# Fitting a minibinder to Internalin-A

The binder covers a surface of Internalin-A from Moraxella equi where strands and adjoining loops present aromatic rings among charged and polar side chains. All structures and binding effects described here are computed, and none has been measured.

Target sequence: MLFLNENEIQDFSALANLTQLTTLWLCHNQIQDISALANLTQLTKLDLSDNDIQDISILANLKQLTRLYFWKNQIQEISVLVNLINLEDLDLRDNPINPQDIEWLRQQLPNCYIYF

Starting binder, 94 residues: QPPYQVYPNPKMIYVQVKGYSGTEEDILDAITEAEEALDEAESEYEDEIEAAKAALAAARENPEAVKKGEEITTDKGTFRVTIDDDGIWILRAN

Folding the sequences together gives this model.
């Protein structure tokens, strides 16, 4: 478990080799690029709320996620999230997402509570 | 680090508890542990902590809602209180 909230982080590439991580807290930073998550496939809980993220396509491989928090980012495209079939909690509030795409995602992930 | 961590997201309070899940007794024990941790917390998020305490008090009166992940309405708002192997999670739903 790693807590790095409120640190003005832009680049967390130093964490890319911590492949055993299950929980990562990066809320309240200045992150745009999340490609460093690519090998953190054991993550079950991830908070990236209050950053500057747009592209979340790298999350397609993080299939063990059960809690994912993206409140207050710049995300528009969410289709990749259908691959995260173990999601129980998903926060997408304050992102520029079409409400119809949220409704579509709820139908694809019926066991996931989506905060919008 | 203390056994409680008040998360600086105004939509979510997380309290680390001894990985309880499943039974109503485990839920009530986790709520008690979280209430004690929040009483001792010092944080710039005082309003969020008070709202989380209201959610926990309501959850104590309805532990089935915690088990099912259902919304709990309080005078401070609507919340979801859930428990997993890492702890108790108090999220503002509205």
């Amino acid at each position: 478990m790693l807590f790095l909230n409120e640190n003005e982080i832009q680049d967390f590439s130093a964490l890319a080799n911590l492949t055993q991580l299950t929980t990562l807290w990066l809320c309240h930073n200045q992150i745009q690029d999340i490609s460093a998550l690519a090998n953190l496939t054991q993550l079950t809980k991830l908070d990236l709320s209050d950053n500057d993220i747009q592209d979340i396509s790298i999350l397609a491989n993080l299939k063990q996620l059960t809690r994912l928090y993206f409140w207050k980012n710049q995300i528009q495209e969410i289709s990749v999230l259908v691959n995260l079939i173990n999601l129980e909690d998903l926060d997408l509030r304050d992102n520029p997402i079409n409400p119809q795409d949220i409704e579509w995602l709820r139908q694809q992930l019926p066991n996931c509570y989506i905060y919008f | 680090q203390p056994p409680y961590q008040v998360y600086p997201n105004p939509k979510m309070i997380y309290v680390q508890v001894k990985g309880y899940s499943g039974t109503e007794e485990d839920i009530l024990d986790a709520i008690t542990e979280a209430e004690e941790a929040l009483d001792e917390a010092e944080s710039e998020y005082e309003d969020e902590i008070e709202a989380a305490k209201a959610a926990l008090a309501a959850a104590r009166e309805n532990p089935e809602a915690v088990k099912k992940g259902e919304e709990i309405t309080t005078d401070k708002g609507t919340f979801r209180v859930t428990i997993d192997d890492d702890g108790i999670w108090i999220l503002r739903a509205n």

Each variant makes replacements in the template, the best binder so far, and is compared with it.

## Strands 1 and 4

What does Y7F/R80K do to the starting binder?

Result: Predicted affinity is far lower, and no reliable pose emerges. In the template, Y7 hydrogen-bonds to target D47, while R80 pairs with target D89 and lies against Y113 and Y115. Phenylalanine lacks the hydroxyl and lysine the flat guanidinium group, so either loss could matter.

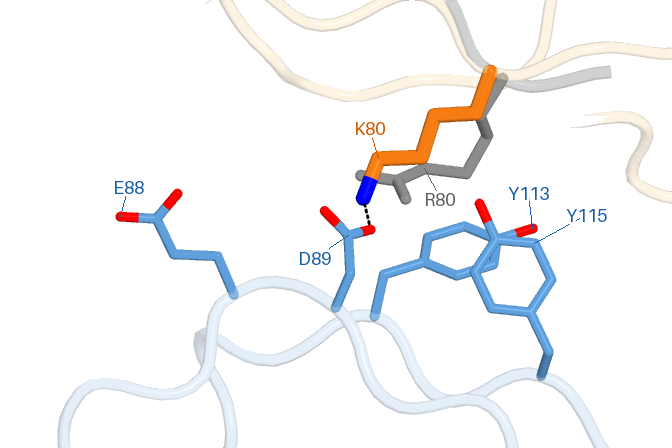
R80K near target D89, Y113 and Y115, with the old side chain gray, the new one orange and target residues blue. Here and below, any dashes link polar atoms that lie close in one sampled model; only those that persist from model to model count as bonds in the text.

How does Y7W fare?

Result: Predicted affinity is about the same, and the template stays. Tryptophan gives up target D47, keeps N5 and W25, and reaches F3. The broader ring may make up for the missing hydrogen bond.

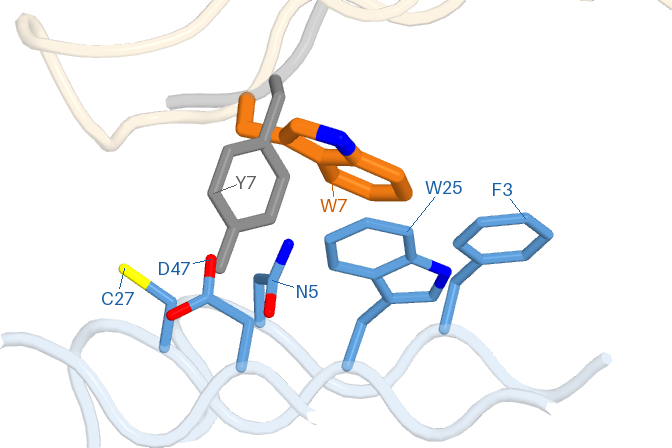
Y7W with target F3, N5, W25 and D47.

What follows from N9G/R80D?

Result: The variant is predicted to bind far worse and has no dependable pose. Glycine removes the side chain that hydrogen-bonds to target S49 and touches C27 and W71. Aspartate at 80 would face target D89 with a like charge, a plausible but unseparated cause.

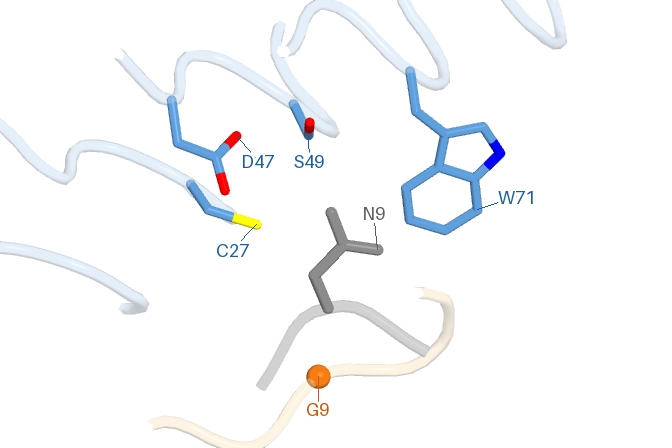
N9G laid onto the template's pose, with target C27, S49 and W71.

## Strand 5 and other contact points

What is the effect of D86N/R92E?

Result: Predicted affinity drops sharply, with no trustworthy pose. In the template, loop residue D86 forms a salt bridge with target K45, which neutral asparagine cannot make. R92 binds target R93 through the backbone, so the effect of reversing its charge is harder to read.

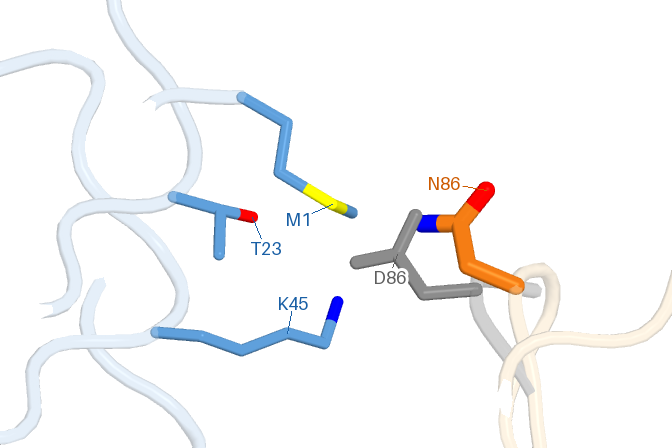
D86N laid onto the template's pose, with target M1, T23 and K45.

Does Q5P/L91T change anything?

Result: Predicted binding is essentially unchanged. Proline in strand 1 loses the contact with target F3, and the smaller threonine in strand 5 keeps target Y115 but leaves Y69. The pair is tolerated but not adopted.

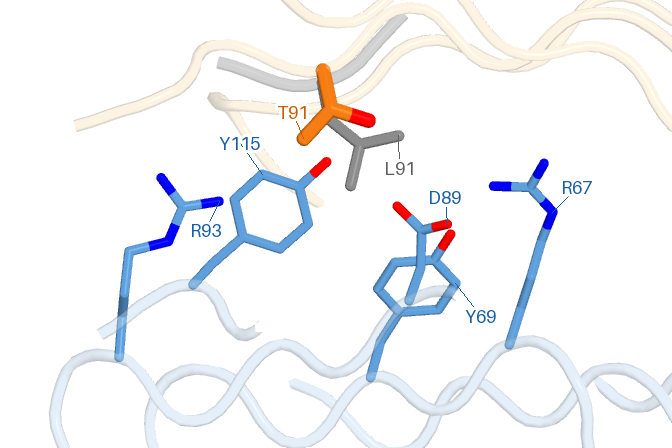
L91T with target Y69 and Y115.

What happens with P8V/R92Y?

Result: This variant is predicted to bind better and becomes the template. Valine loses proline's contacts with target N5 and E6, and tyrosine keeps the backbone bond to target R93. Removing a positive charge near that arginine may help, as may a more strand-friendly residue at 8, but neither is isolated.

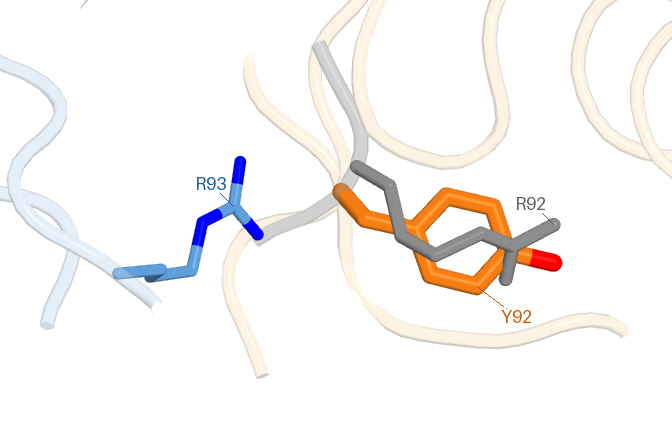
R92Y beside target R93.

Where does K11Q/R80Y lead?

Result: Predicted affinity is much lower, and the pose is uncertain. Glutamine removes a loop charge near target R93, while tyrosine cannot form the salt bridge to target D89. Different replacements of R80 now accompany large losses, which implicates that arginine, though it never changes alone.

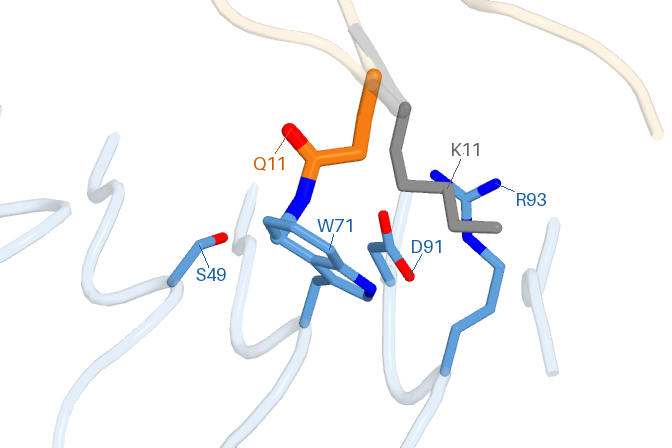
K11Q with target W71, D91 and R93.

How does L91F compare with the template?

Result: Predicted affinity is lower. Phenylalanine touches target Y69 and Y115 just as leucine does, so the contacts do not explain the loss. A rigid ring may fit these tyrosines less well than a smaller side chain.

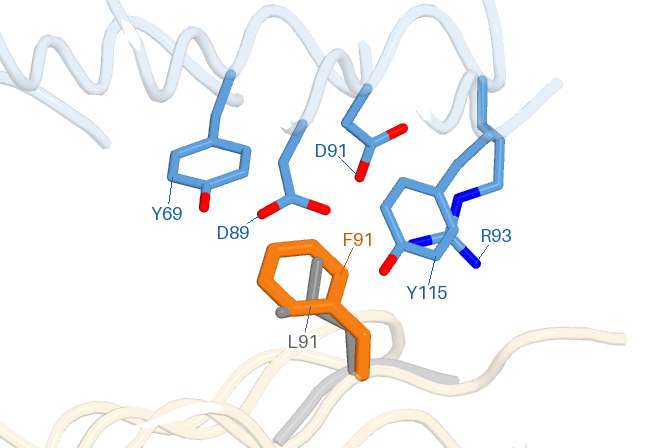
L91F with target Y69 and Y115.

And L91F/Y92V?

Result: This pair is also predicted to bind worse than the template. F91 meets the same tyrosines, and V92 preserves the backbone bond to target R93. L91F alone brings a loss, so valine need not be responsible.

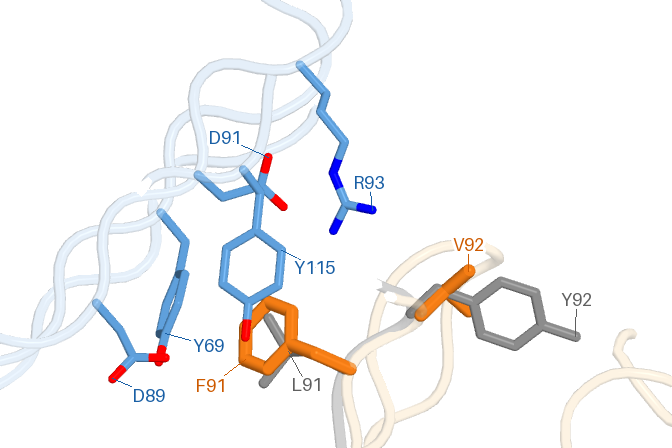
L91F/Y92V with target Y69, R93 and Y115.

What comes of K11F/W89F?

Result: Predicted affinity holds level, and the template stays. F11 touches target W71 and R93 without lysine's like charge. F89 keeps target W25, K45 and R67 but loses Y69. Each effect could be small, or the two could cancel.

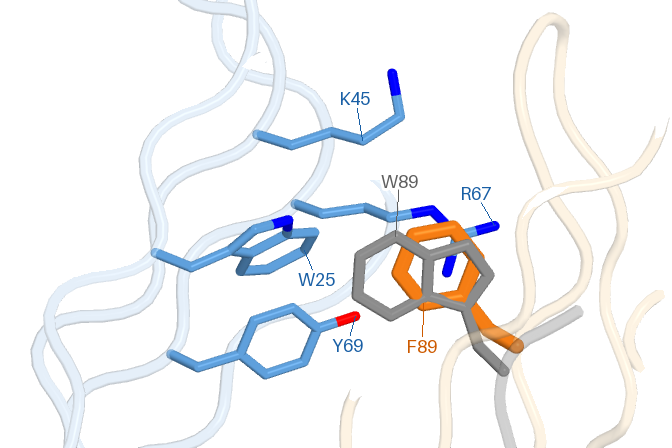
W89F with target W25, K45, R67 and Y69.

## Strands 1, 2 and 5 and their loops

What does Q16E do in strand 2?

Result: Predicted affinity is higher, and E16 joins the template. Neither glutamine nor glutamate touches the target consistently, but binder N9 gains hydrogen bonds to target D47 and S49. The benefit is probably indirect, perhaps through how strand 1 sits.

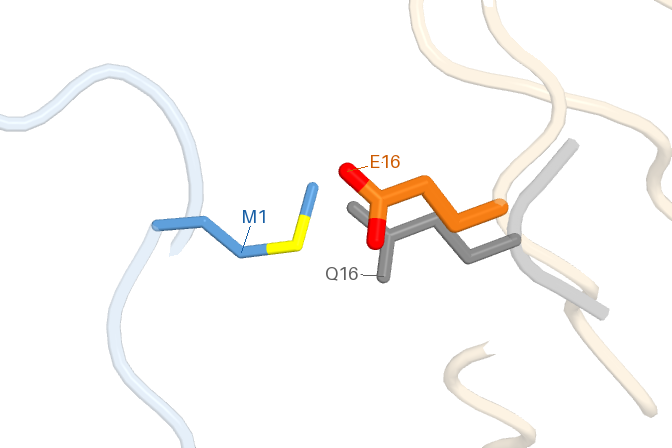
Q16E with target M1.

How does Q5P behave alone?

Result: It is predicted to bind worse. The contact with target F3 goes, as does the bond from binder N9 to target S49. Proline lacks a backbone NH and may disturb strand 1, although it is tolerated alongside L91T in an earlier template, so context seems to matter.

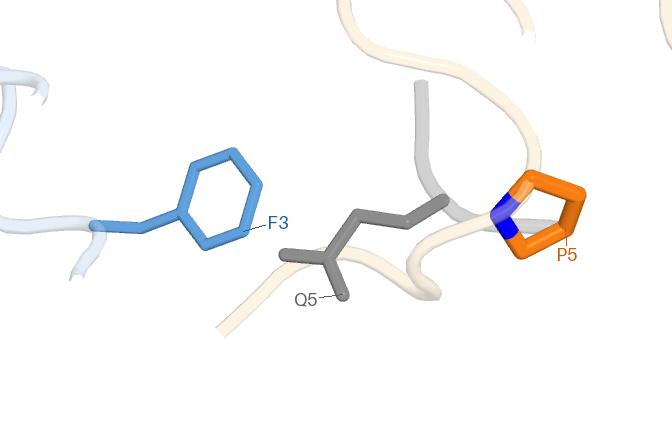
Q5P beside target F3.

What about V17Y/L91I?

Result: Predicted affinity barely moves, and neither replacement is kept. Loop position 17 has no lasting target contact before or after, and isoleucine preserves the packing on target Y69 and Y115. Binder N9 loses target S49 and W71, with no evident net cost.

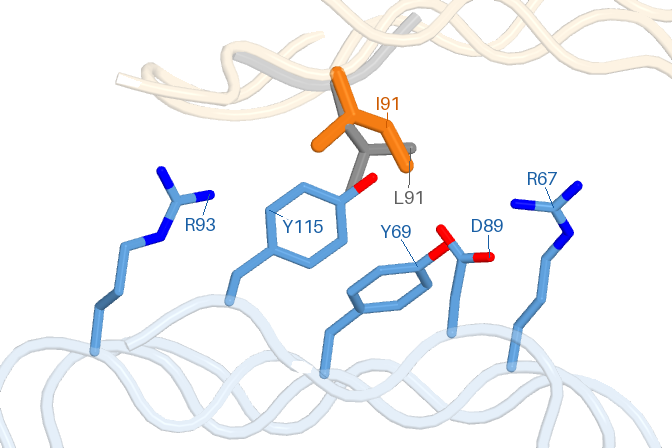
L91I with target Y69 and Y115.

How does L91I/A93V fare?

Result: The variant is predicted to bind better and becomes the template. I91 keeps both target tyrosines. Where alanine only grazes the target, V93 rests on target Y115 and makes a backbone hydrogen bond to R93. Valine suits strands, and its new contacts make it the likelier contributor, though it is not tested alone.

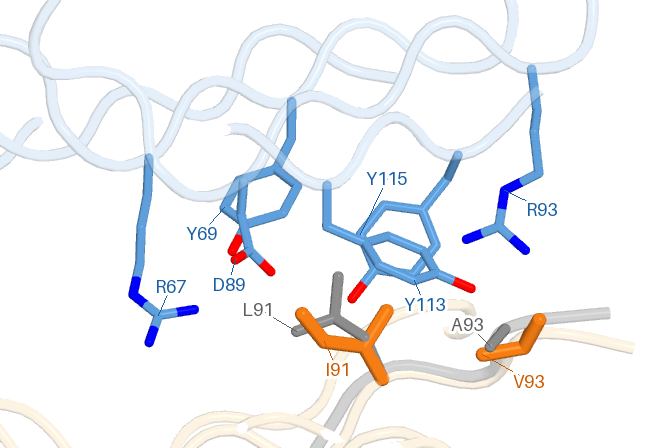
L91I/A93V with target Y69, R93, Y113 and Y115.

What does N9S/W89F bring?

Result: There is no clear change in predicted affinity, and the template stays. The shorter serine loses asparagine's hydrogen bonds to target D47 and S49, while F89 retains target W25, K45 and R67. Those hydrogen bonds appear dispensable in this combination.

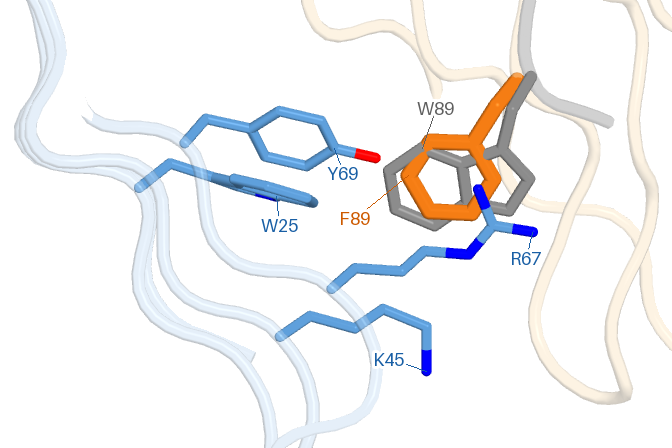
W89F with target W25, K45 and R67.

What does K11F do by itself?

Result: Predicted affinity is lower, so lysine stays. Phenylalanine keeps target W71 and R93 and removes the like charge, but binder Y7 and N9 lose packing on target D47, and N9 loses its bond to S49. The ring may shift strand 1, a cost not evident when it accompanies W89F in an earlier template.

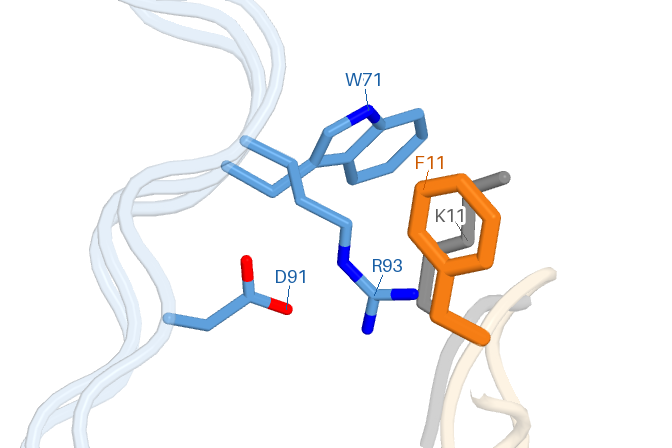
K11F with target W71, D91 and R93.

## The whole interface

The best design carries P8V/Q16E/L91I/R92Y/A93V. It is predicted to bind far better than the starting binder, and its modelled interface is confident.

Final sequence: QPPYQVYVNPKMIYVEVKGYSGTEEDILDAITEAEEALDEAESEYEDEIEAAKAALAAARENPEAVKKGEEITTDKGTFRVTIDDDGIWIIYVN

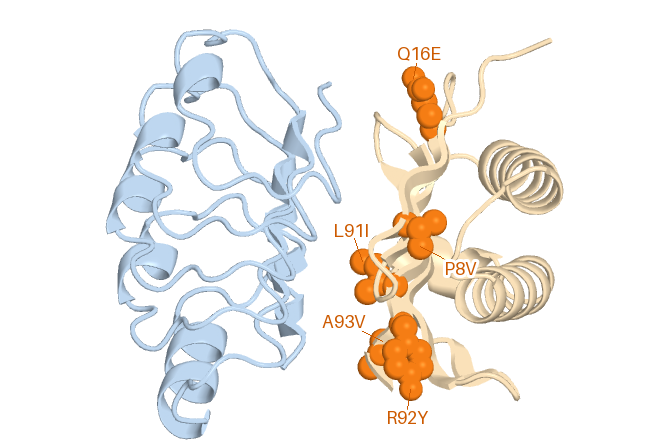
The final complex, with the target pale blue, the binder pale orange and side chains that differ from the start as orange spheres.

The predictions favor keeping binder R80 against target D89, Y113 and Y115, and acidic residues at 84 to 86 facing target K45 and R67. Variants that replace R80 or D86 fare far worse, though always with a second replacement present.

Around target W25, the models favor aromatic side chains: tyrosine or tryptophan at binder 7, and tryptophan or, in the pairs tried, phenylalanine at 89. Binder N9 supplies hydrogen bonds to target D47 and S49, although serine is tolerated alongside W89F. Away from the contacts, glutamate is preferred to glutamine at 16.

In strand 5, the predictions favor branched aliphatic side chains at 91 and 93 against target Y69 and Y115, with the backbone of 92 and 93 bonding to target R93. They argue against phenylalanine at 91, and against proline at 5 or phenylalanine at 11 as single replacements.